Mutating a nanobody against the immunity protein Imm1

The target was the immunity protein Imm1 from Actinokineospora iranica, possibly a single domain of it: MTTIKAFYREDGPDEGVTISTDAEAAALLGRVHADSVAFDCPLLVQMYVEGESPRATPEFGVGVDGDHGVLSYSGRGWKGLWASHNGADDDGDSIEYYYMGNGTPFPANCRIPYDDLVKAVQEFLLDGDRPASVTWQKIT

The starting nanobody, numbered sequentially along its chain, was: QVQLVETGGGLVQPGGSLRLSCTASGFTVSRKYMTWYRQAPGKQRELVAVINVSTGRANYTDSVRGRFTISRDNTKNMVYLQMNSLKPEDTAVYYCNVIYGSSWGQGTQVTVSS

Computed backbone of the complex, before any changes:
């Protein structure tokens, strides 16, 4: 198991959240889910492997919008930027997920169930590799 | 360059009302979700109200729901917070921002005391 550092809001001078267990991963996403519902706003969490250099750590994005969300991944030998794929054709629509006030657009066909987001974060916690339970598409 | 200017604070008695104003500039199109936060002395800054400026849809924390109203005027790039039925626990510096934004203005002081 690795340790993850996760960021989605400022919570004082040391704004990241440390995740070392499956229960902590589920609890963080539960807080993000509650915030996204309470404020009717899609939110984006950026996750990194703690103890790895900025150049070595994968970057794992987790967007939460109520009962659904999106994933993004880069690093660990996966060249380029990858996002979740729900099997639908690209219809040209996108949904913005907000990280620190900045909206990040994701194609609408990236949208997957919330429970799949939780499973993916728990897989990422194992070794920081791209979660195998997810179908991925290259965004470039 | 991001600039956030909050105005309209002041000293008011319990049960009173104030209307705060916010101008926000230097952002890109990501200003879709505008917010009011507050920070009481010795406490963390907390988000209290959110508006989707495109639709006008607003959401609130339970502590202010029914008493505070967030609104906007897109022609003036203004966001407002109407605060009614003010209580001493509403005493704080109030800030506007984009949702979970990291750049801050000076804020505007609201003090509710007899």
């Amino acid at each position: 198991m690795t340790t993850i550092k996760a960021f989605y809001r400022e919570d004082g001078p040391d704004e990241g959240v440390t995740i070392s267990t499956d229960a902590e991963a589920a609890a963080l996403l539960g807080r993000v889910h509650a915030d996204s519902v309470a404020f009717d706003c899609p939110l984006l969490v950026q996750m990194y492997v703690e103890g790895e250099s900025p150049r070595a750590t994968p970057e794992f994005g987790v967007g939460v919008d109520g009962d659904h969300g999106v994933l993004s991944y880069s690093g660990r030998g996966w060249k380029g930027l990858w996002a979740s794929h729900n099997g639908a054709d690209d219809d040209g629509d996108s949904i913005e997920y907000y990280y620190m006030g900045n909206g990040t657009p994701f194609p609408a066909n990236c949208r997957i169930p919330y429970d799949d987001l939780v499973k993916a974060v728990q897989e990422f916690l194992l070794d920081g590799d791209r979660p195998a339970s997810v179908t991925w598409q290259k965004i470039t | 360059q991001v600039q956030l200017v909050e105005t309209g604070g002041g000293l008011v008695q319990p049960g009173g009302s104030l209307r705060l104003s916010c101008t926000a500039s230097g952002f890109t199109v990501s200003r879709k979700y505008m917010t009011w936060y507050r920070q009481a002395p010795g406490k963390q800054r907390e988000l209290v109200a959110v508006i989707n400026v495109s639709t006008g849809r607003a959401n609130y924390t339970d502590s202010v729901r029914g008493r505070f109203t967030i609104s906007r005027d897109n022609t003036k790039n203004m966001v407002y917070l109407q605060m009614n039925s003010l209580k001493p626990e509403d005493t704080a510096v109030y800030y506007c921002n984009v949702i979970y934004g990291s750049s801050w203005g000076q804020g505007t002081q609201v003090t509710v005391s007899s």

All structures and outcomes here were predicted by computer, and none was tested experimentally.

The first step was p.Ile99Thr, in the binder's CDR3 loop. The starting design, which served as the baseline, had no reliable position on the target, so Ile99 had no known partners. For this mutation, predicted binding was lower. The variant could not be placed either, which left the comparison uncertain and the effect of a smaller, more polar side chain unexplained.

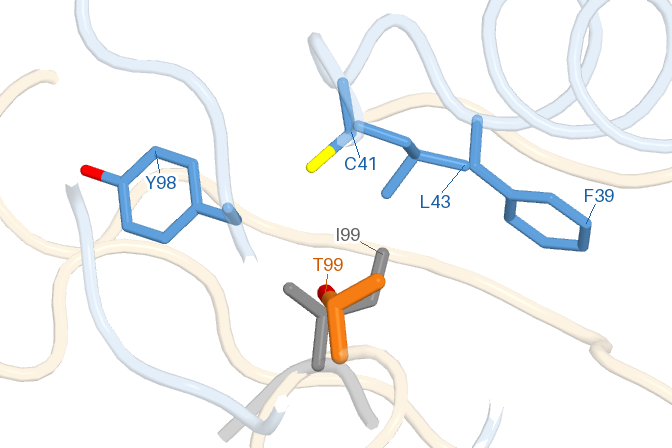
Binder p.Ile99Thr with target Phe39, Cys41, Leu43 and Tyr98, showing the old side chain in gray, the new one in orange and target residues in blue. The close-ups each come from a single predicted structure, whose polar contacts are dashed; the discussion ignores those that don't recur across predictions.

Next, p.Tyr100His/p.Ser102Pro changed two more CDR3 residues, neither with assignable contacts. The predicted effect was weaker binding. Histidine offered a smaller, more polar ring and proline a stiffer backbone, but without a dependable model of the complex, neither could be blamed.

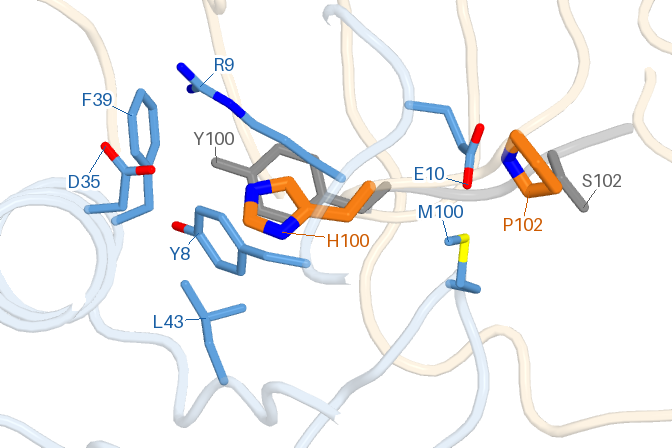
Binder p.Tyr100His/p.Ser102Pro with target Tyr8, Arg9, Glu10 and Phe39.

The same positions, their partners still unknown, received a branched hydrocarbon and an amide in p.Tyr100Ile/p.Ser102Asn. Affinity was expected to decrease. Again no clear binding arrangement emerged to suggest why.

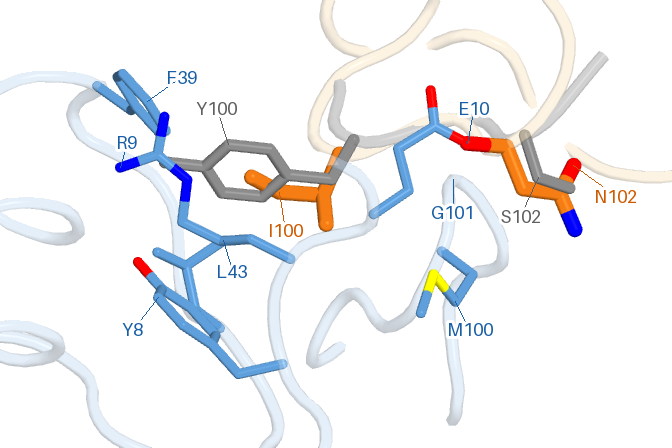
Binder p.Tyr100Ile/p.Ser102Asn with target Tyr8, Arg9, Glu10 and Leu43.

With p.Tyr33Asn/p.Asn59Gly/p.Ile99Thr, one residue shrank in each of CDR1, CDR2 and CDR3, none with established contacts. Predicted binding was tentatively reduced. The variant's placement remained uncertain, and the three effects could not be separated.

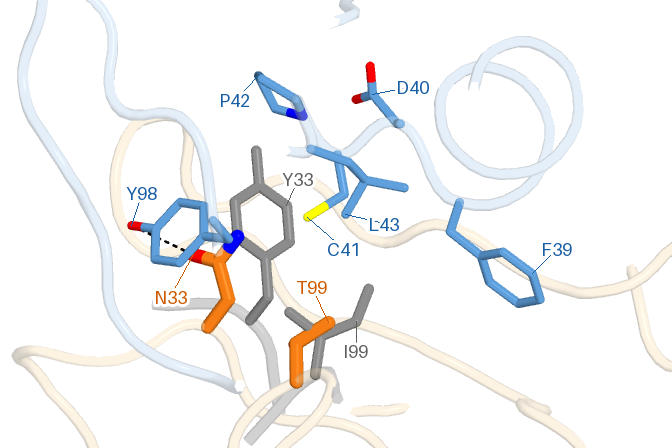
Binder p.Ile99Thr and p.Tyr33Asn with target Phe39, Asp40, Cys41 and Tyr98.

The step p.Tyr33Asn/p.Asn59Arg/p.Ile99Leu revisited those unplaced residues, adding a positive charge at 59 and keeping 99 hydrophobic. Binding dropped, according to the model. Both triple mutants had removed the binder's Tyr33 ring, but neither gave a trustworthy interface that could tie the drop to it.

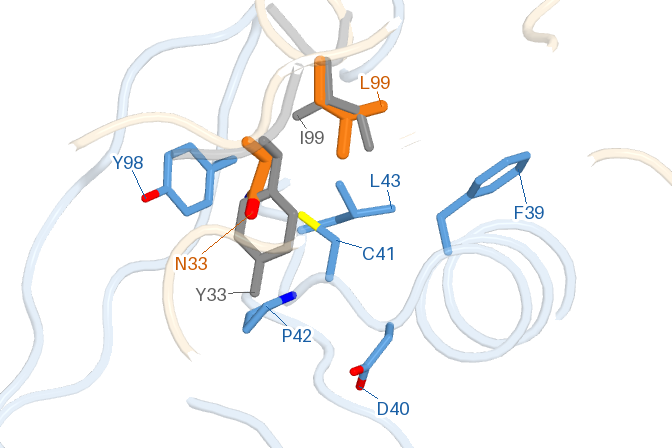
Binder p.Ile99Leu and p.Tyr33Asn with target Phe39, Cys41, Pro42 and Tyr98.

In CDR2, p.Asn59Lys alone exchanged a neutral amide with no known partner for a long, positive side chain. Following this mutation, the modelled complex showed impaired binding. Lysine seemed unhelpful here, though the binder's position was still too uncertain to supply a reason. The starting design remained the baseline.

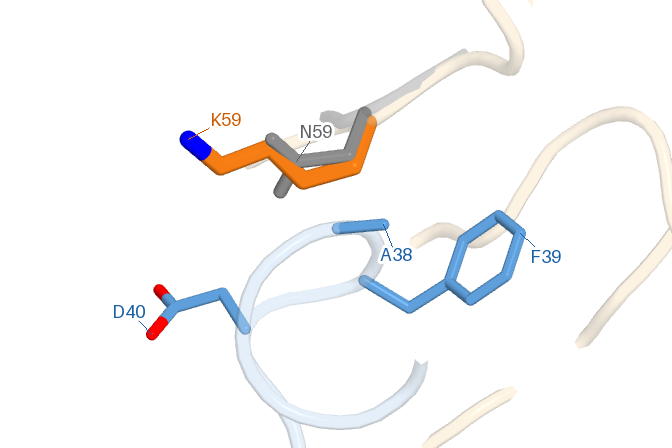
Binder p.Asn59Lys with target Ala38, Phe39 and Asp40.

Back in CDR3, p.Tyr100Phe removed just the hydroxyl from a ring whose contacts were unknown. For this mutation, predicted binding was much higher, and the variant became the baseline. The binder now sat in a well-defined position, with Phe100 against target Tyr8, Arg9, Asp35, Phe39 and Leu43 and its backbone hydrogen-bonded to that of target Glu10. This partly hydrophobic pocket probably suited a plain ring, since burying a hydroxyl costs its hydrogen bonds to water.

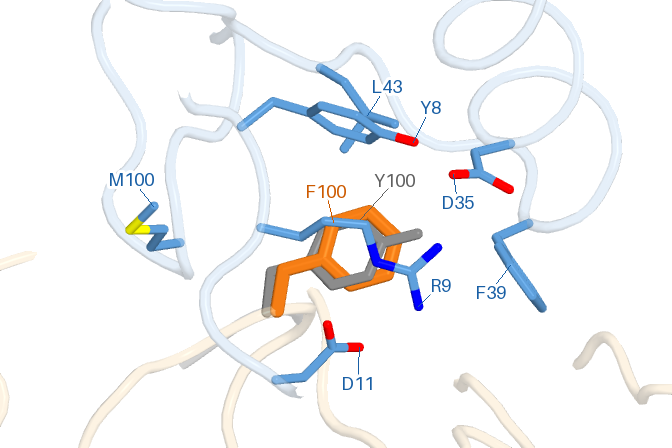
Binder p.Tyr100Phe with target Tyr8, Arg9, Asp35, Phe39 and Leu43.

The mutation p.Gly101Asp altered the next CDR3 residue, which only grazed target Glu10, Asp11 and Met100. The expected effect was far weaker binding. The binder lost its defined position. Aspartate may have been repelled by the two acidic neighbours, or the loop may have needed the small size and backbone freedom of glycine.

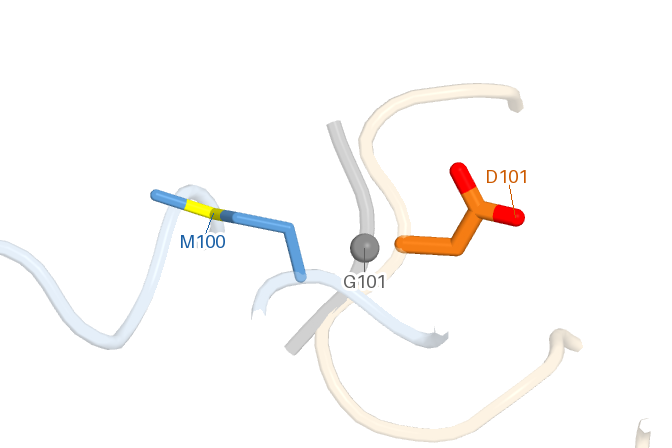
Binder p.Gly101Asp with target Met100.

Then p.Ser102Lys replaced a CDR3 serine that lay against target Glu10 and hydrogen-bonded to it. Affinity was expected to decrease sharply. No reliable complex remained, although lysine beside glutamate might have looked attractive. Perhaps the long side chain fitted poorly: opposite charges help only when geometry lets them meet.

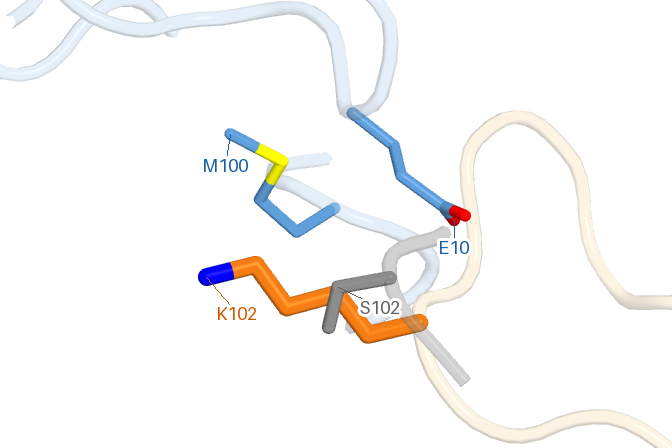
Binder p.Ser102Lys with target Glu10 and Met100.

In p.Phe100Leu, a branched side chain replaced the ring nestled among target Tyr8, Arg9, Asp35, Phe39 and Leu43. Predicted binding was greatly reduced. The model could no longer place the binder with confidence. Hydrophobicity alone was apparently insufficient, and the pocket probably needed the broad, flat face of phenylalanine.

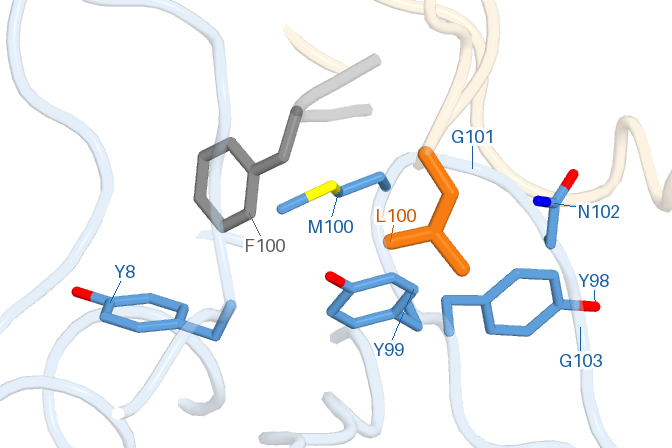
Binder p.Phe100Leu, overlaid on the baseline's pose, with target Tyr8, Tyr98, Met100 and Gly101.

The step p.Val29Lys/p.Tyr33Glu put two charges into CDR1. Binder Val29 had rested on target Asn102, while Tyr33 lay against target Cys41, Pro42 and Tyr98 and hydrogen-bonded to the backbone of Asp40. Binding dropped steeply in the model, and the defined interface disappeared. Trading an aromatic ring for an acid near target Asp40 was a plausible cause, but the lysine could also have contributed.

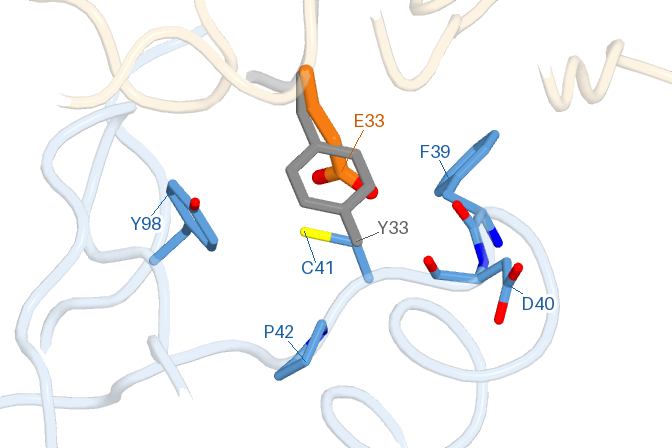
Binder p.Tyr33Glu, overlaid on the baseline's pose, with target Asp40, Cys41, Pro42 and Tyr98.

In CDR2, p.Val53Pro/p.Asn59Ile changed a valine with no lasting target contact and an asparagine that leaned on target Phe39. Following these mutations, the modelled complex showed improved binding, and both joined Phe100 in the baseline. Pro53 brushed target Tyr98, and Ile59 kept the contact with Phe39. Binder Lys32 left target Tyr98 and hydrogen-bonded to the backbone of target Gly101. Target Asp40 gained packing from binder Tyr33 and a hydrogen bond from binder Asn52, but lost its salt bridge with binder Arg57. Isoleucine plausibly suited an aromatic neighbour better than an amide did, and proline may have steadied the loop, but neither was tried alone.

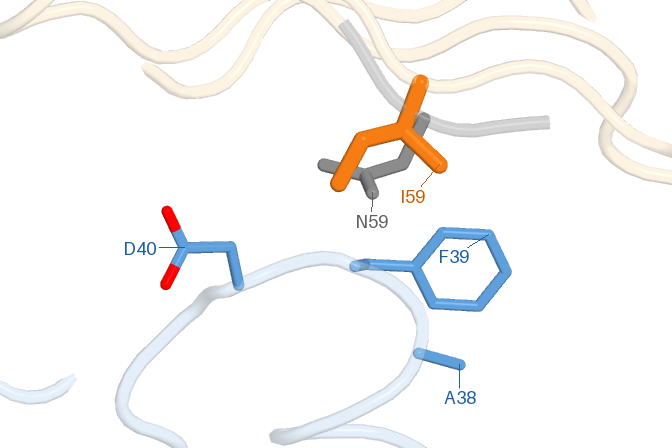
Binder p.Asn59Ile with target Ala38, Phe39 and Asp40.

Next, p.Arg31Asn/p.Phe100Tyr replaced a CDR1 arginine that formed a salt bridge with target Glu96 and returned the hydroxyl to the ring in the pocket. For this pair, predicted binding was lower. Asn31 made a hydrogen bond involving backbone with target Tyr98, and binder Lys32 lost its bond to target Gly101. Tyr100 hydrogen-bonded to target Asp35 and still touched Arg9 and Leu43, but gave up Tyr8, Phe39 and the backbone bond to Glu10. The hydroxyl may have pulled the ring out of its best seat, though the change at 31 clouded that reading.

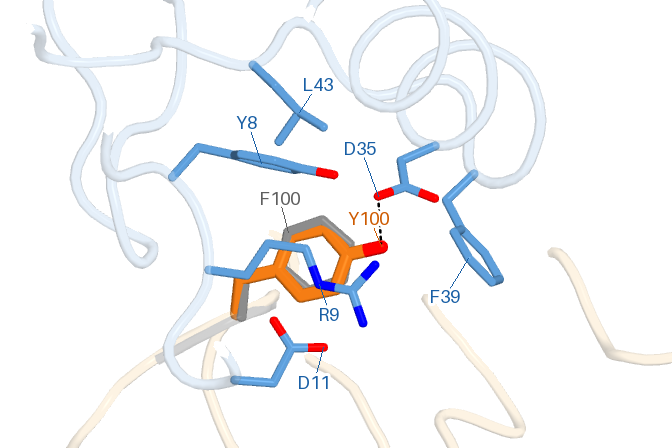
Binder p.Phe100Tyr with target Tyr8, Arg9, Asp35, Phe39 and Leu43.

With p.Ile59Gly/p.Gly101Trp, the binder lost the side chain resting on target Phe39 and gained a bulky one where glycine had skimmed target Glu10, Asp11 and Met100. The computed effect was much weaker binding. Gly59 made no lasting contact, while Trp101 lay against target Glu10 and hydrogen-bonded to the backbone of Met100. Binder Pro53, Phe100 and Ser102 gained contacts, but binder Tyr37 lost its hold on target Asp11, and Lys32 its bond to target Gly101. Tryptophan may have forced a rearrangement while Gly59 left Phe39 less covered. New contacts evidently did not guarantee a better prediction.

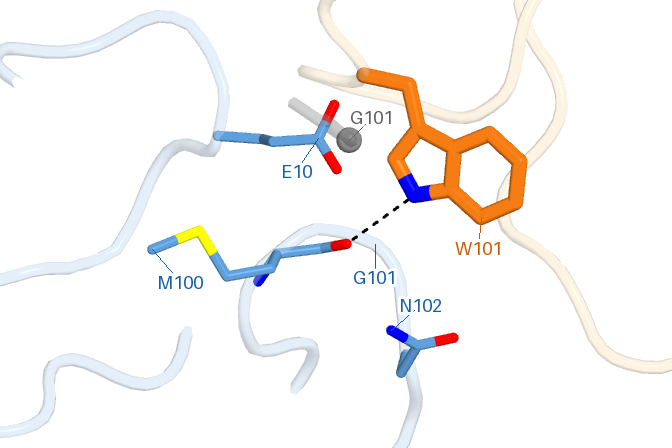
Binder p.Gly101Trp with target Glu10, Met100, Gly101 and Asn102.

The step p.Phe100Tyr/p.Gly101Leu/p.Ser102Asn changed three consecutive CDR3 residues: the pocket ring, the lightly touching glycine and the serine resting on target Glu10. Affinity was expected to decrease greatly. The binder could not be reliably placed. No single mutation could be blamed, although the result fitted earlier signs that this loop disfavored a hydroxyl at 100 and a side chain at 101.

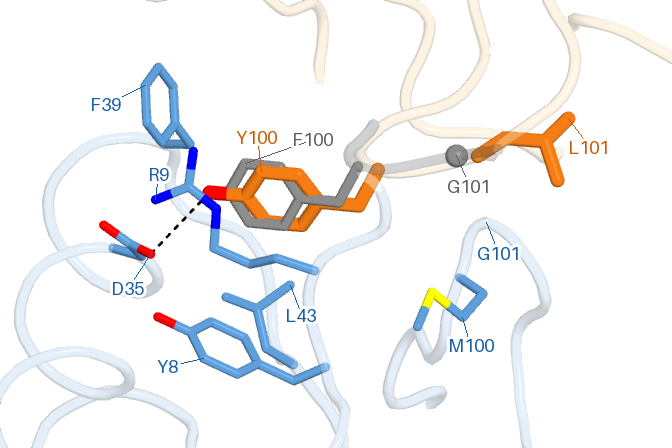
Binder p.Phe100Tyr and p.Gly101Leu with target Tyr8, Arg9, Phe39 and Met100.

On its own, p.Arg31His replaced the CDR1 arginine paired with target Glu96. Predicted binding was essentially unchanged, and the baseline kept arginine. Like Asn31 before it, His31 exchanged the salt bridge for a hydrogen bond involving backbone with target Tyr98. The bridge therefore seemed dispensable, which made Tyr100 the likelier cause of the decline with p.Arg31Asn/p.Phe100Tyr.

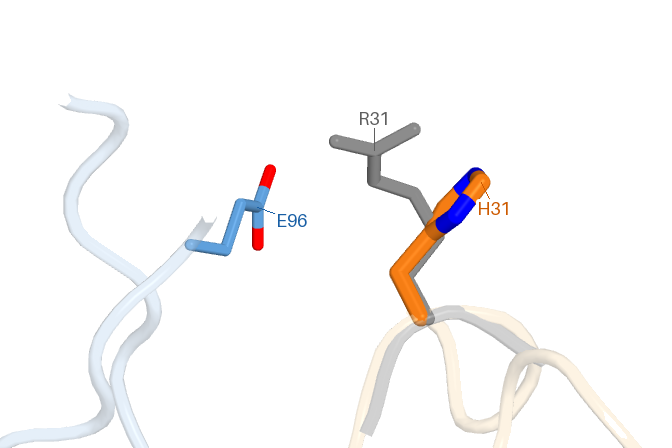
Binder p.Arg31His with target Glu96.

The mutations p.Tyr33Arg/p.Ile99Tyr altered two residues that both touched target Cys41. Binder Tyr33 also lay against target Asp40 and Tyr98 and bonded to the Asp40 backbone, while Ile99 met target Phe39 and shared a backbone hydrogen bond with target Gly101. Binding fell heavily, according to the model, and no dependable interface survived. Arginine may have been a poor substitute for the ring's packing, or tyrosine too large at 99.

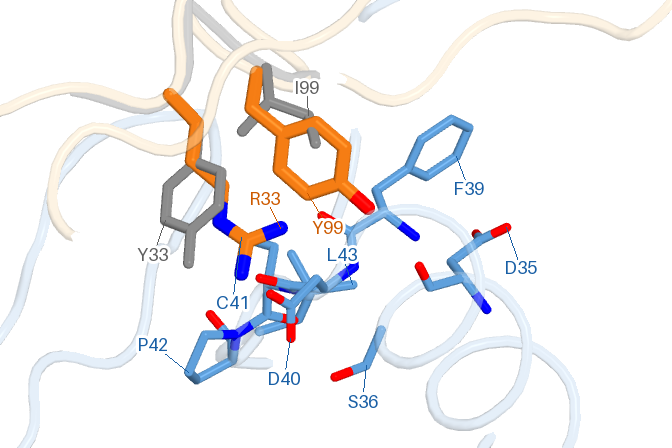
Binder p.Ile99Tyr and p.Tyr33Arg, overlaid on the baseline's pose, with target Phe39, Asp40, Cys41 and Pro42.

The step p.Ser54Lys/p.Ala58Thr/p.Ser102Pro changed two CDR2 residues without steady target contacts and the CDR3 serine lying on target Glu10. Following these mutations, the modelled complex showed improved binding, and all three were kept. Lys54 and Thr58 still made no steady contact, Pro102 stayed against Glu10, and binder Phe100 now also touched target Asp11. Compact, rigid proline may have held CDR3 in a useful shape, but these small contact changes did not establish which mutation helped. Its earlier appearance, alongside His100 in an unplaced binder, had said little about proline itself.

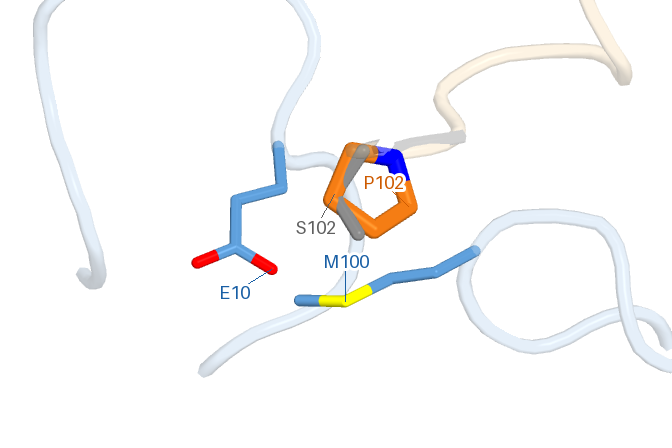
Binder p.Ser102Pro with target Glu10 and Met100.

The best design overall carried p.Val53Pro/p.Ser54Lys/p.Ala58Thr/p.Asn59Ile/p.Tyr100Phe/p.Ser102Pro. It had a confidently modelled interface and far better predicted binding than the start, and its sequence was: QVQLVETGGGLVQPGGSLRLSCTASGFTVSRKYMTWYRQAPGKQRELVAVINPKTGRTIYTDSVRGRFTISRDNTKNMVYLQMNSLKPEDTAVYYCNVIFGPSWGQGTQVTVSS

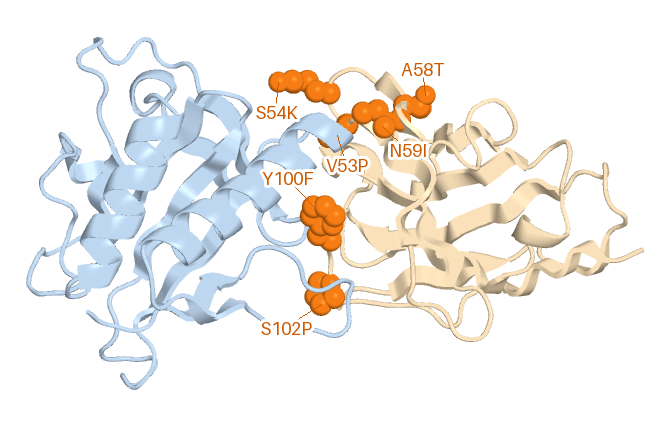
The final complex, with the target in pale blue, the binder in pale orange and side chains that differ from the start as orange spheres.

For this target, the predictions favored above all a plain aromatic ring at binder position 100, seated among target Tyr8, Arg9, Asp11, Asp35, Phe39 and Leu43. Backbone hydrogen bonds held the surrounding loop, joining binder Phe100 to target Glu10 and binder Ile99 to target Gly101. The preferred neighbours in the binder were isoleucine at 99, glycine at 101 and a compact residue, proline or serine, at 102.

The predictions also favored hydrophobic cover for target Phe39, supplied by binder Leu47, Val50, Ile59 and Ile99, and a tyrosine at binder 33 against target Asp40, Cys41 and Tyr98, although Tyr33 was never mutated alone. Polar support in the final model came from binder Lys32 at target Gly101 and Asn102, and from the restored salt bridge between binder Arg57 and target Asp40. The framework took part too, with binder Tyr37 and Trp104 on target Asp11 and Gln44 on target Pro13. These supporting residues were never varied, so their importance remained untested.

Binder position 31 appeared to have some latitude. The clearest things to avoid, according to the predictions, were leucine or tyrosine at 100, aspartate at 101 and lysine at 102. Bulky residues at 101 and charges at 33 also fared badly, though only in combination with other mutations.